The surface this antibody Fv covered on CopZ, a copper chaperone from Desulfotruncus, comprised a helix, a neighbouring strand and the loop between them. Structures and outcomes alike were computed from models of the interface, not measured.

Target: MSEYNHMGVPVVKSVLFEVKGMNTPEDRINVMNAIHKYSGVLFIDVNMHEEKVKVDYDPNNITIGDMCRYIESENYIVDVLSDS

Starting Fv: VH: EVKLHQSGAELVNPGASVKISCKAPGYTSTSYTMEWVKQRPGHGLEWIGEIFPLDGTINYNEKFKDKATFTADTSSNTAYMQLSSLTSDDSAVYYCAKLRRGYWGQGTTVTVSS VL: DIELTQSPSSMYASLGERVTITCKASQDINNNLNWFQQKPGKSPKTLIYHATKLEDGVPSRFSGSGSGQDYSLIISSLEFEDMGIYYCLQGRYLPWTFGGGTKLELK

Folding the sequences together gives this model.
């Protein structure tokens, strides 16, 4: 069960990744699919030009380490730039 | 040259525990998954598991889940592997590595005396 | 677990010879394959990542090829410092797994 605030809204955290190796539109789709197929990912914004991926997620269902592993398994290089 | 620095060799009795340290340079160590690898002559290389220091996410190889325990200290850029209930089968060289980044430690030899 | 089968397990080769070492995966690993070299008493050194990409500082005589289940490491012209054991490693699926190694010795 996701944790909720007093307004009944799920708790959301954000992470910003640097993702190197995204060169084509198919790479955007690959990155989105690599992490969206798992529970807990609420929103993904991929900026191909800046090599950045912002993810809003439910920390009760997925961890930053999980997301890194999933993206890396598709042959991208991932660093965490910031997290909430 | 070696980019990860491991603690020194250990000579220990059966049944004891050892804790191997692995210090990563730089400010980005918490964003790298740290892998642990066992090497024995005749048994090849085996992945023990990994820790993501930033949030403590851990994946163990099932073969080692009752043998190895991972921790990390982000303030010192250091990851640790503890090996418990040592037997002669645990005598090996152990590496830490950031395999996605091509970084390897120098290895730590553990010798379990008979 | 993904099984990686390296061939040959050992070989002798002459200076200047082209050397090819193969690694076959038990299933498709989508180029998530590294090659590394280990010399006696030394820590491993990564040569190739993502099947075909050369690590910084690795001589250009090293190259990687392949896709799917079948991968190769190629040394275009063998040099004395290339002696050692070569391993492949896959990270597509947990647990990460290693090939059995290929020992390369000079004639």
């Amino acid at each position: 069960m996701s944790e909720y605030n007093h307004m009944g809204v799920p708790v959301v955290k954000s992470v910003l990744f640097e993702v190197k190796g995204m060169n084509t539109p198919e790479d955007r789709i690959n990155v989105m699919n690599a992490i969206h197929k798992y529970s807990g990912v609420l929103f993904i914004d991929v900026n191909m030009h800046e090599e950045k991926v912002k993810v809003d997620y439910d920390p009760n269902n997925i961890t930053i380490g999980d997301m890194c592993r999933y993206i890396e398994s598709e042959n991208y290089i991932v660093d965490v730039l910031s997290d909430s | 040259e070696v980019k990860l620095h491991q603690s020194g060799a250990e000579l220990v009795n059966p049944g004891a525990s050892v804790k191997i340290s692995c210090k990563a340079p730089g400010y980005t160590s918490t964003s790298y998954t740290m892998e642990w690898v066992k090497q024995r002559p005749g048994h090849g290389l085996e992945w023990i598991g990994e820790i993501f220091p930033l949030d403590g996410t851990i994946n163990y190889n099932e073969k080692f889940k009752d043998k190895a325990t991972f921790t990390a200290d982000t303030s010192s850029n250091t990851a640790y592997m503890q090996l418990s209930s040592l037997t002669s089968d645990d005598s090996a060289v152990y590496y830490c590595a950031k395999l996605r980044r091509g970084y390897w430690g120098q290895g730590t030899t553990v010798t379990v005396s008979s | 677990d993904i099984e990686l089968t390296q061939s040959p397990s050992s070989m002798y080769a002459s200076l200047g010879e082209r050397v090819t070492i193969t690694c076959k995966a038990s299933q498709d690993i989508n180029n998530n394959l590294n090659w590394f070299q280990q010399k006696p008493g030394k820590s491993p050194k990564t040569l190739i990542y993502h099947a075909t990409k050369l690590e910084d500082g690795v001589p250009s005589r090293f190259s990687g090829s392949g896709s799917g289940q079948d991968y190769s490491l190629i040394i275009s012209s063998l040099e004395f410092e290339d002696m050692g054991i070569y391993y492949c490693l896959q990270g597509r699926y947990l647990p990460w797994t290693f090939g059995g190694g290929t020992k390369l010795e000079l004639k």

Numbering is sequential along each chain. Binder residues are marked VH or VL; unmarked residues are the target's. Initially, VH CDR-H2 lay against the helix's start at Ile64 and Gly65, CDR-H1 and CDR-H3 reached the strand around Asp79, and VL met the helix's far end and the loop at Asn75. Each trial edited the incumbent, the best design so far.

In trial 1, VH p.Thr57Ile + VL p.Asn31Val + VL p.Leu94Ile sharply lowered predicted affinity. VH Thr57 had hydrogen-bonded to Thr63 and rested against Gly65, while VL Asn31 grazed Asn75 and VL Leu94 lay against Arg69. No reliable pose emerged, though isoleucine lacks the hydroxyl that bond would need.

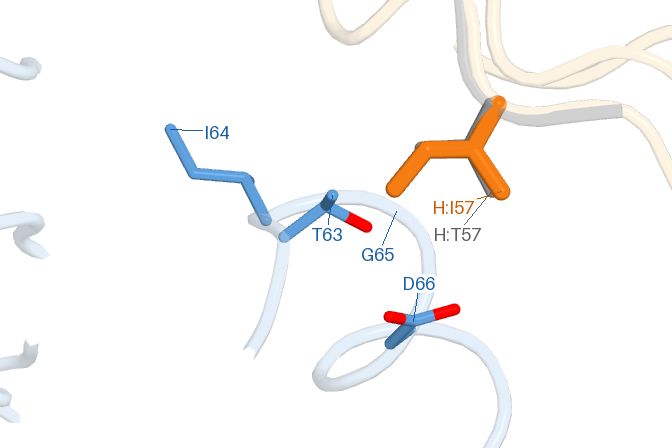
VH p.Thr57Ile overlaid on the earlier pose near Thr63 and Gly65, with the old side chain gray, the new orange and target residues blue. Throughout, dashed lines are the polar contacts of just the one model drawn; only those that persist from model to model count as bonds in the text.

Trial 2's variant, VH p.Tyr32Arg + VH p.Phe52Thr, probably bound much worse. VH Tyr32 had leaned on Asp79, and VH Phe52 had covered Ile64, Gly65 and Cys68. The complex could not be modelled confidently; threonine was perhaps too small for that nonpolar patch.

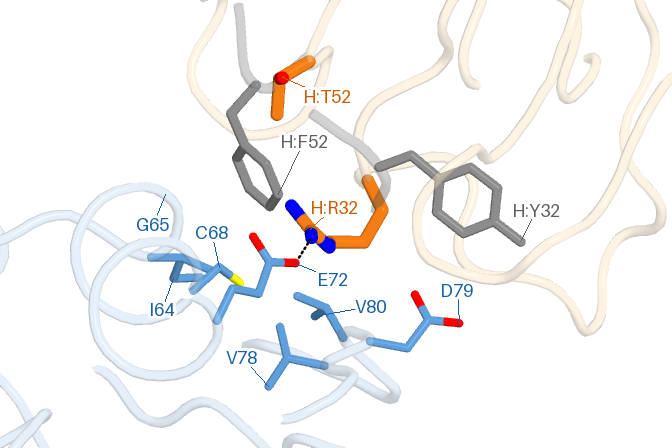
VH p.Tyr32Arg + VH p.Phe52Thr with Ile64, Gly65, Cys68 and Asp79.

In trial 3, VH p.Phe52Gly + VH p.Thr57Val + VL p.Asn32Gln likely made a far looser binder. These removed CDR-H2's ring and hydroxyl and lengthened VL Asn32, which had hydrogen-bonded to Asn75 and the Ser73 backbone. Without a dependable pose, the damage could not be apportioned.

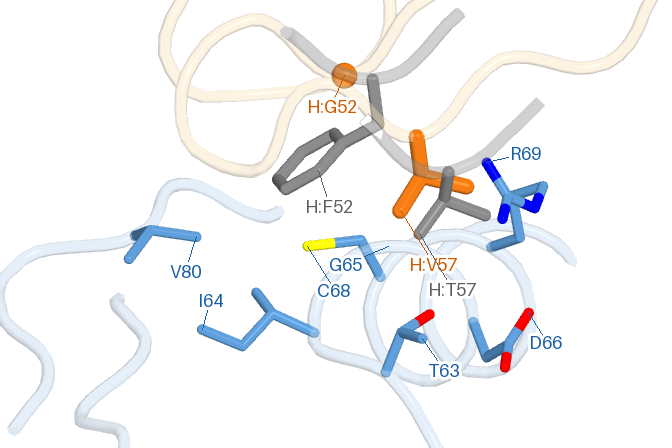
VH p.Thr57Val + VH p.Phe52Gly with Thr63, Ile64, Gly65 and Cys68.

Trial 4's VH p.Thr57Asn + VL p.Tyr49Glu brought a large predicted loss in complex formation. Asparagine stayed polar but may not have suited the spacing to Thr63, and glutamate put charge where the framework's VL Tyr49 had brushed nonpolar Ile77. The binder's placement was uncertain.

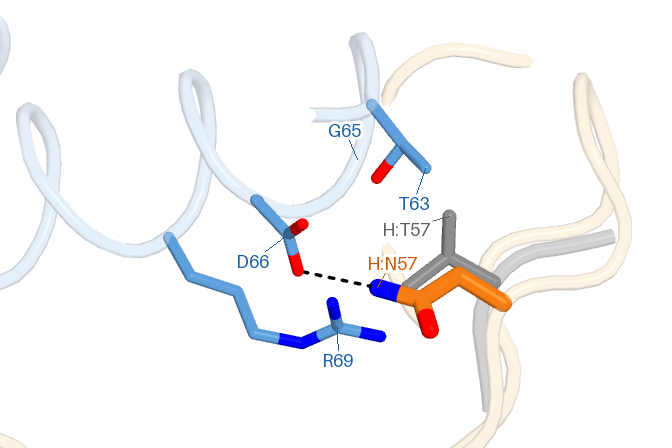
VH p.Thr57Asn beside Thr63 and Gly65.

Trial 5, VH p.Ser31Arg + VL p.Arg92Thr, amounted to a severe downgrade in modelled binding. Small VH Ser31 had nestled against Val80, and VL Arg92 had formed a salt bridge with Glu74. No trustworthy pose resulted; crowding and the lost charge were both plausible causes.

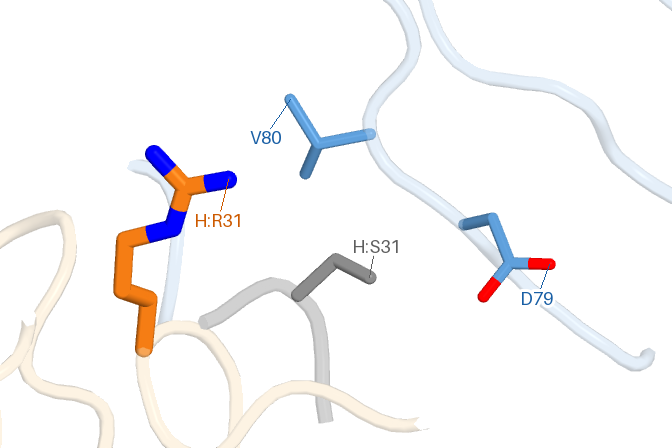
VH p.Ser31Arg overlaid on the earlier pose near Asp79 and Val80.

For trial 6's VH p.Ser31Gly + VH p.Phe52Ala + VH p.Asp55Glu, the computed outcome was a heavy loss. Besides trimming the contacts with Val80 and the nonpolar patch, this lengthened VH Asp55, which had hydrogen-bonded to the Ile64 and Gly65 backbone. A helix's exposed first-turn amides suit a precisely placed carboxylate, so glutamate possibly overshot, but the model offered no firm pose.

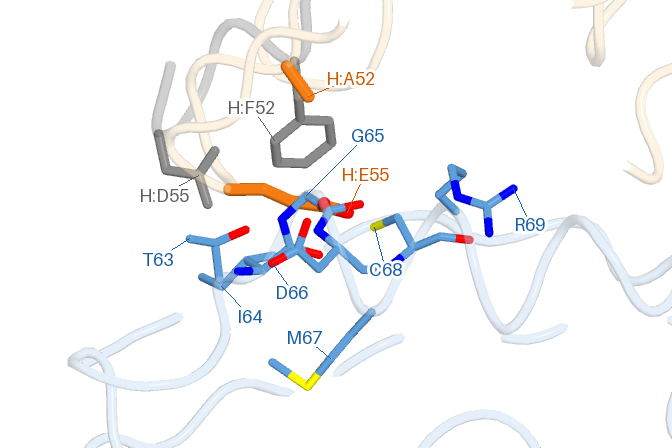
VH p.Asp55Glu + VH p.Phe52Ala overlaid on the earlier pose near Ile64, Gly65 and Cys68.

In trial 7, VH p.Arg100Lys + VH p.Arg101Asp took expected affinity far below the incumbent's. In CDR-H3, VH Arg100 had held Glu72 by both side chain and backbone, and VH Arg101 had paired with Asp79. The pose was unresolved; lysine, with fewer hydrogen-bond donors, may have been a poor substitute.

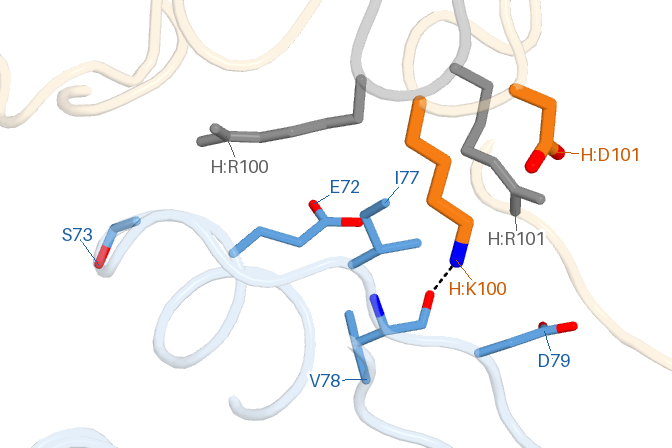
VH p.Arg100Lys + VH p.Arg101Asp with Glu72 and Asp79.

The trial 8 variant, VH p.Tyr32Gly + VH p.Asp55Asn, probably bound far more weakly. It removed the ring beside Asp79 and neutralised the carboxylate at the helix's positive end. Either could have mattered, and no convincing complex was found.

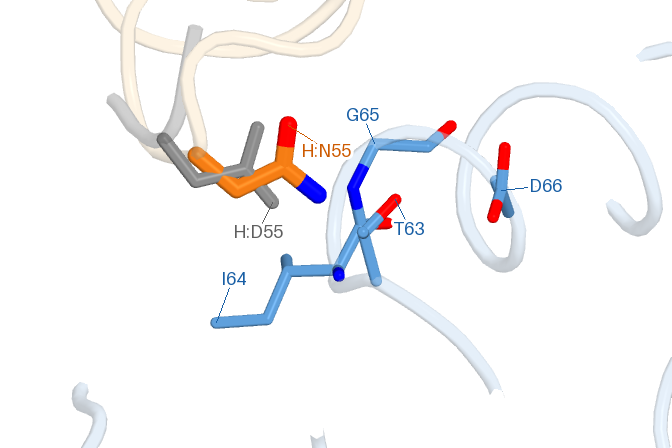
VH p.Asp55Asn overlaid on the earlier pose near Ile64 and Gly65.

In trial 9, VH p.Ser31Asn + VH p.Thr57Asn likely loosened binding greatly. The small residues against Val80 and Thr63 both became larger amides, leaving no credible pose. VH Asn57 had now fared badly twice, though never alone.

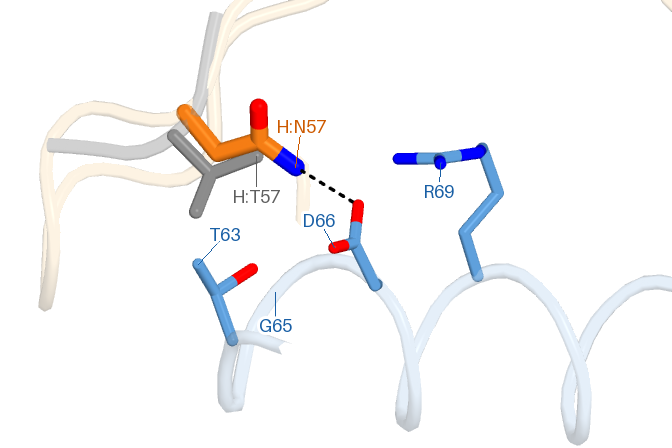
VH p.Thr57Asn near Thr63, Gly65 and Arg69.

Trial 10's VH p.Thr30Asn + VL p.Trp96Leu gave a large predicted gain in complex formation and became the incumbent. Neither original residue had steady target contacts, nor did VH Asn30, and VL Leu96 only grazed Arg69. However, VH Glu35 gained a salt bridge with Arg69, and VL Arg92 traded its Glu74 bridge for a backbone hydrogen bond to Ser73. Removing the bulky indole may have let Arg69 settle in.

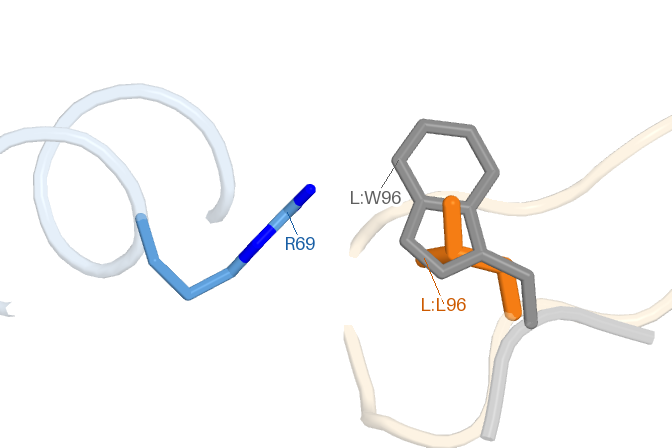
VL p.Trp96Leu beside Arg69.

Trial 11, VH p.Ser29Val + VH p.Thr57Leu, was a steep downgrade in modelled binding. VH Val29 lost serine's hydrogen bond to Asp79, and VH Leu57 kept the Gly65 contact but not the bond to Thr63. VH Asp55 picked up Thr63, yet Arg69 lost its bridges to VH Glu35 and VH Glu50. The missing hydroxyls may have shifted the whole fit.

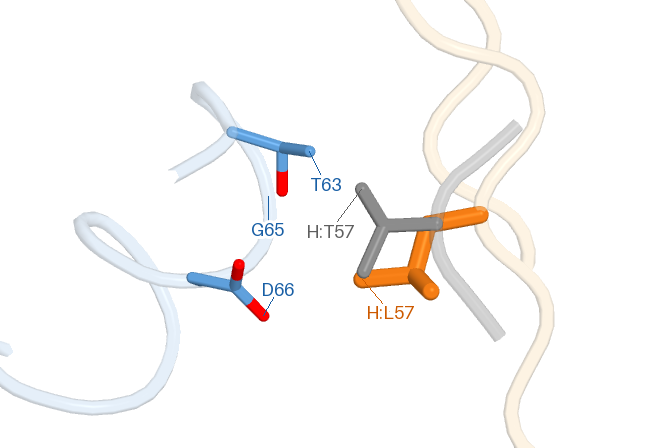
VH p.Thr57Leu with Thr63, Gly65 and Asp66.

For trial 12's VH p.Ser31Gly + VH p.Pro53Val + VH p.Arg101Asp, the computed outcome was a gain, and all were carried forward. VH Gly31 gave up serine's hydrogen bonds to Asp79 and Val80, VH Asp101 lost the Asp79 bridge, and VH position 53 remained out of contact. VL Arg92 regained Glu74, but the contacts hardly explained the improvement. In hindsight, the accompanying edits were the likelier culprits in trials 6 and 7, although the background had changed.

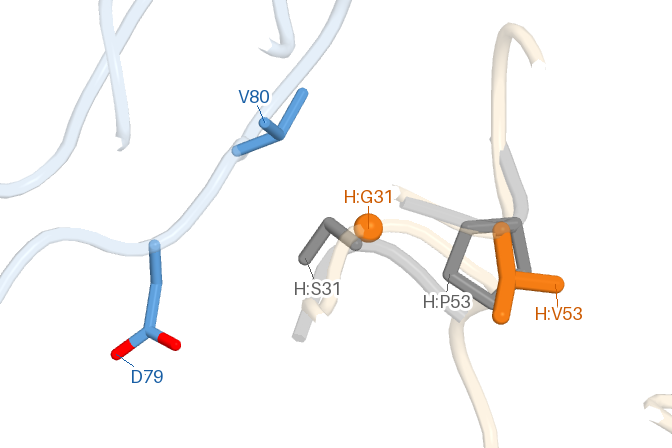
VH p.Ser31Gly + VH p.Pro53Val with Asp79 and Val80.

In trial 13, VH p.Ser29Asn + VH p.Phe52Gln + VL p.Leu96Lys greatly reduced predicted affinity. VH Asn29 merely skimmed the strand, and VH Gln52 no longer reached Cys68. VL Lys96 paired with Glu72, but VH Arg100 lost that partner, while VH Glu35 and VH Glu50 lost Arg69 and sat near the like-charged Glu72. One new salt bridge had apparently upset a better network.

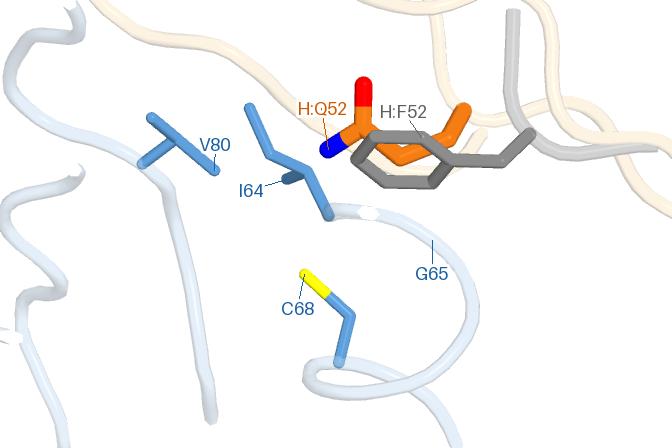
VH p.Phe52Gln with Ile64, Gly65 and Cys68.

Trial 14's variant, VH p.Gly31Leu + VL p.Asn31Thr, probably bound much worse. VL Thr31 gained a hydrogen bond to Asn75, but VH Leu31 lost glycine's light touch on Val80. VH Phe52 also left Ile64, which VH Leu54 took up, and VL Arg92 released Ser73, suggesting that the added bulk displaced the binder.

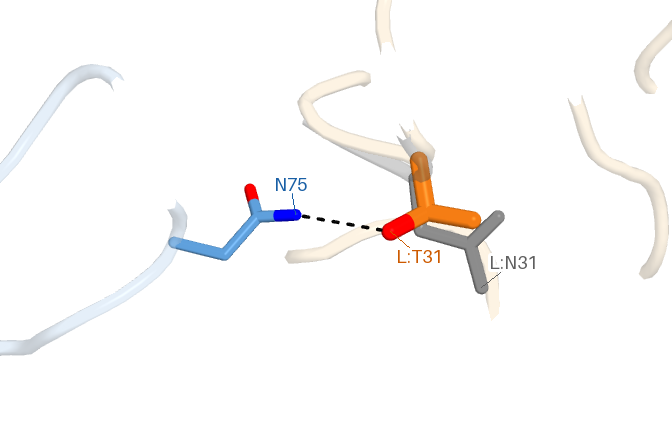
VL p.Asn31Thr beside Asn75.

In trial 15, VH p.Asn30Thr + VH p.Val53Pro likely made the binder neither tighter nor looser, and the incumbent stayed. Neither position held the target before or after, though VL Arg92 lost its Ser73 bond. These reversions suggested that trial 10's gain came mainly from VL Leu96, and trial 12's from VH Gly31, VH Asp101 or both.

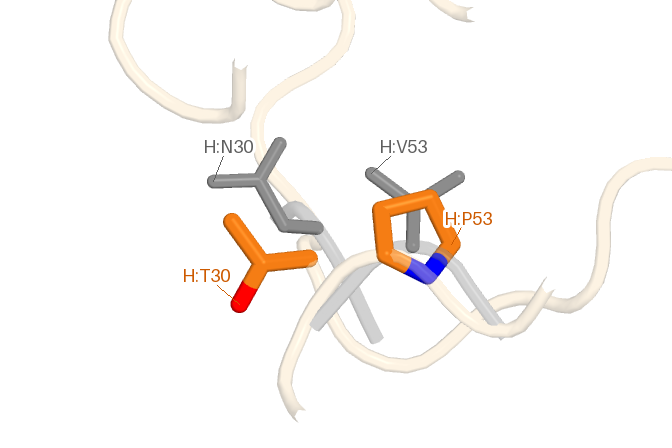
VH p.Asn30Thr + VH p.Val53Pro, with no target residue close enough to draw.

Trial 16's VH p.Thr33Asn + VH p.Ile58Thr produced a predicted gain in complex formation and became the incumbent. VH Asn33 hydrogen-bonded to Glu72, which threonine had not engaged, while VH position 58 stayed out of contact. VH Arg100 gave up its Glu72 bridge, VH Ser29 bonded to Asp79, and VH Leu54 settled against Ile64 and Val80. The longer amide was a plausible cause, though untested alone.

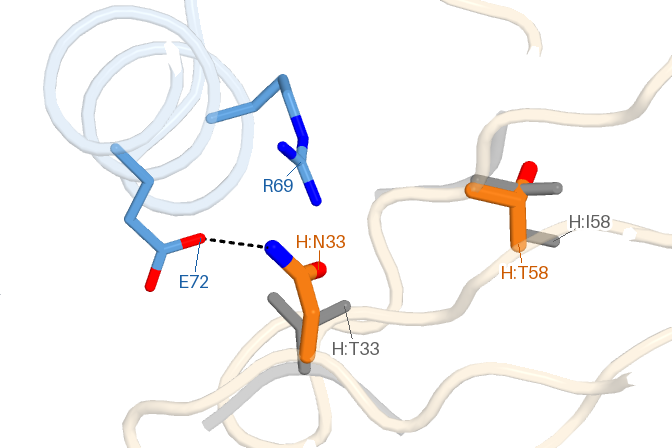
VH p.Thr33Asn + VH p.Ile58Thr with Arg69 and Glu72.

Trial 17, VH p.Ser29Pro + VH p.Gly31Asp + VH p.Asn33Thr, was a major downgrade in modelled binding. It removed the side chains bonded to Asp79 and Glu72 and put an acid where glycine had skirted Asp79. No reliable pose emerged. Since VH Thr33 had been tolerated earlier, proline's rigidity or charge repulsion seemed likelier explanations.

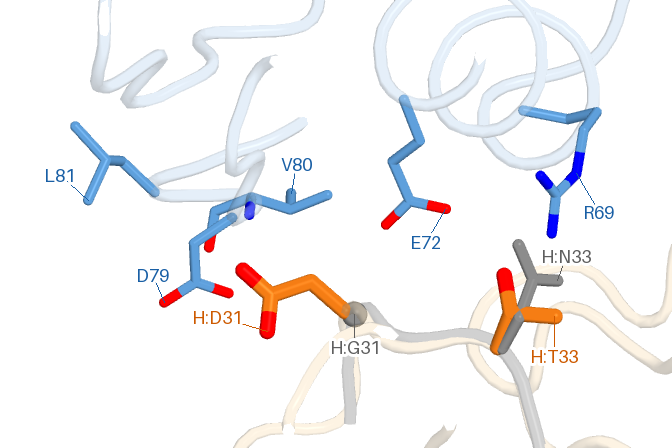
VH p.Gly31Asp + VH p.Asn33Thr overlaid on the earlier pose near Glu72, Asp79 and Val80.

The best design was therefore trial 16's, carrying the edits of trials 10, 12 and 16. It had a confidently modelled interface and was predicted to bind far better than the start.

Final Fv: VH: EVKLHQSGAELVNPGASVKISCKAPGYTSNGYNMEWVKQRPGHGLEWIGEIFVLDGTTNYNEKFKDKATFTADTSSNTAYMQLSSLTSDDSAVYYCAKLRDGYWGQGTTVTVSS VL: DIELTQSPSSMYASLGERVTITCKASQDINNNLNWFQQKPGKSPKTLIYHATKLEDGVPSRFSGSGSGQDYSLIISSLEFEDMGIYYCLQGRYLPLTFGGGTKLELK

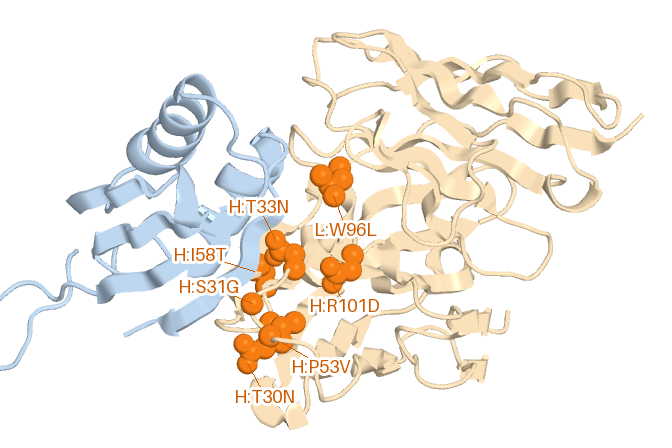
The final complex, target pale blue and binder pale orange, with side chains that differ from the start as orange spheres.

At the helix's start, the predictions favored an aromatic VH Phe52 over Ile64, Gly65 and Cys68, aliphatic VH Leu54 against Ile64 and Val80, VH Asp55 on the backbone, and VH Thr57's hydroxyl on Thr63. Further along, they favored the acids VH Glu35 and VH Glu50 for Arg69, a modest, uncharged VL Leu96 nearby, and VH Asn33's amide for Glu72. The strand suited a small VH residue 31, with VH Ser29 and VH Arg100 addressing Asp79. Around the loop, VL Arg92 paired with Glu74, while VL Asn30, VL Asn32 and VL His50 held Asn75.

The predictions argued against replacing VH Ser29, Phe52, Asp55 or Thr57, enlarging VH residue 31, or putting tryptophan or lysine at VL 96. Because edits always came in groups, these preferences remained inferences.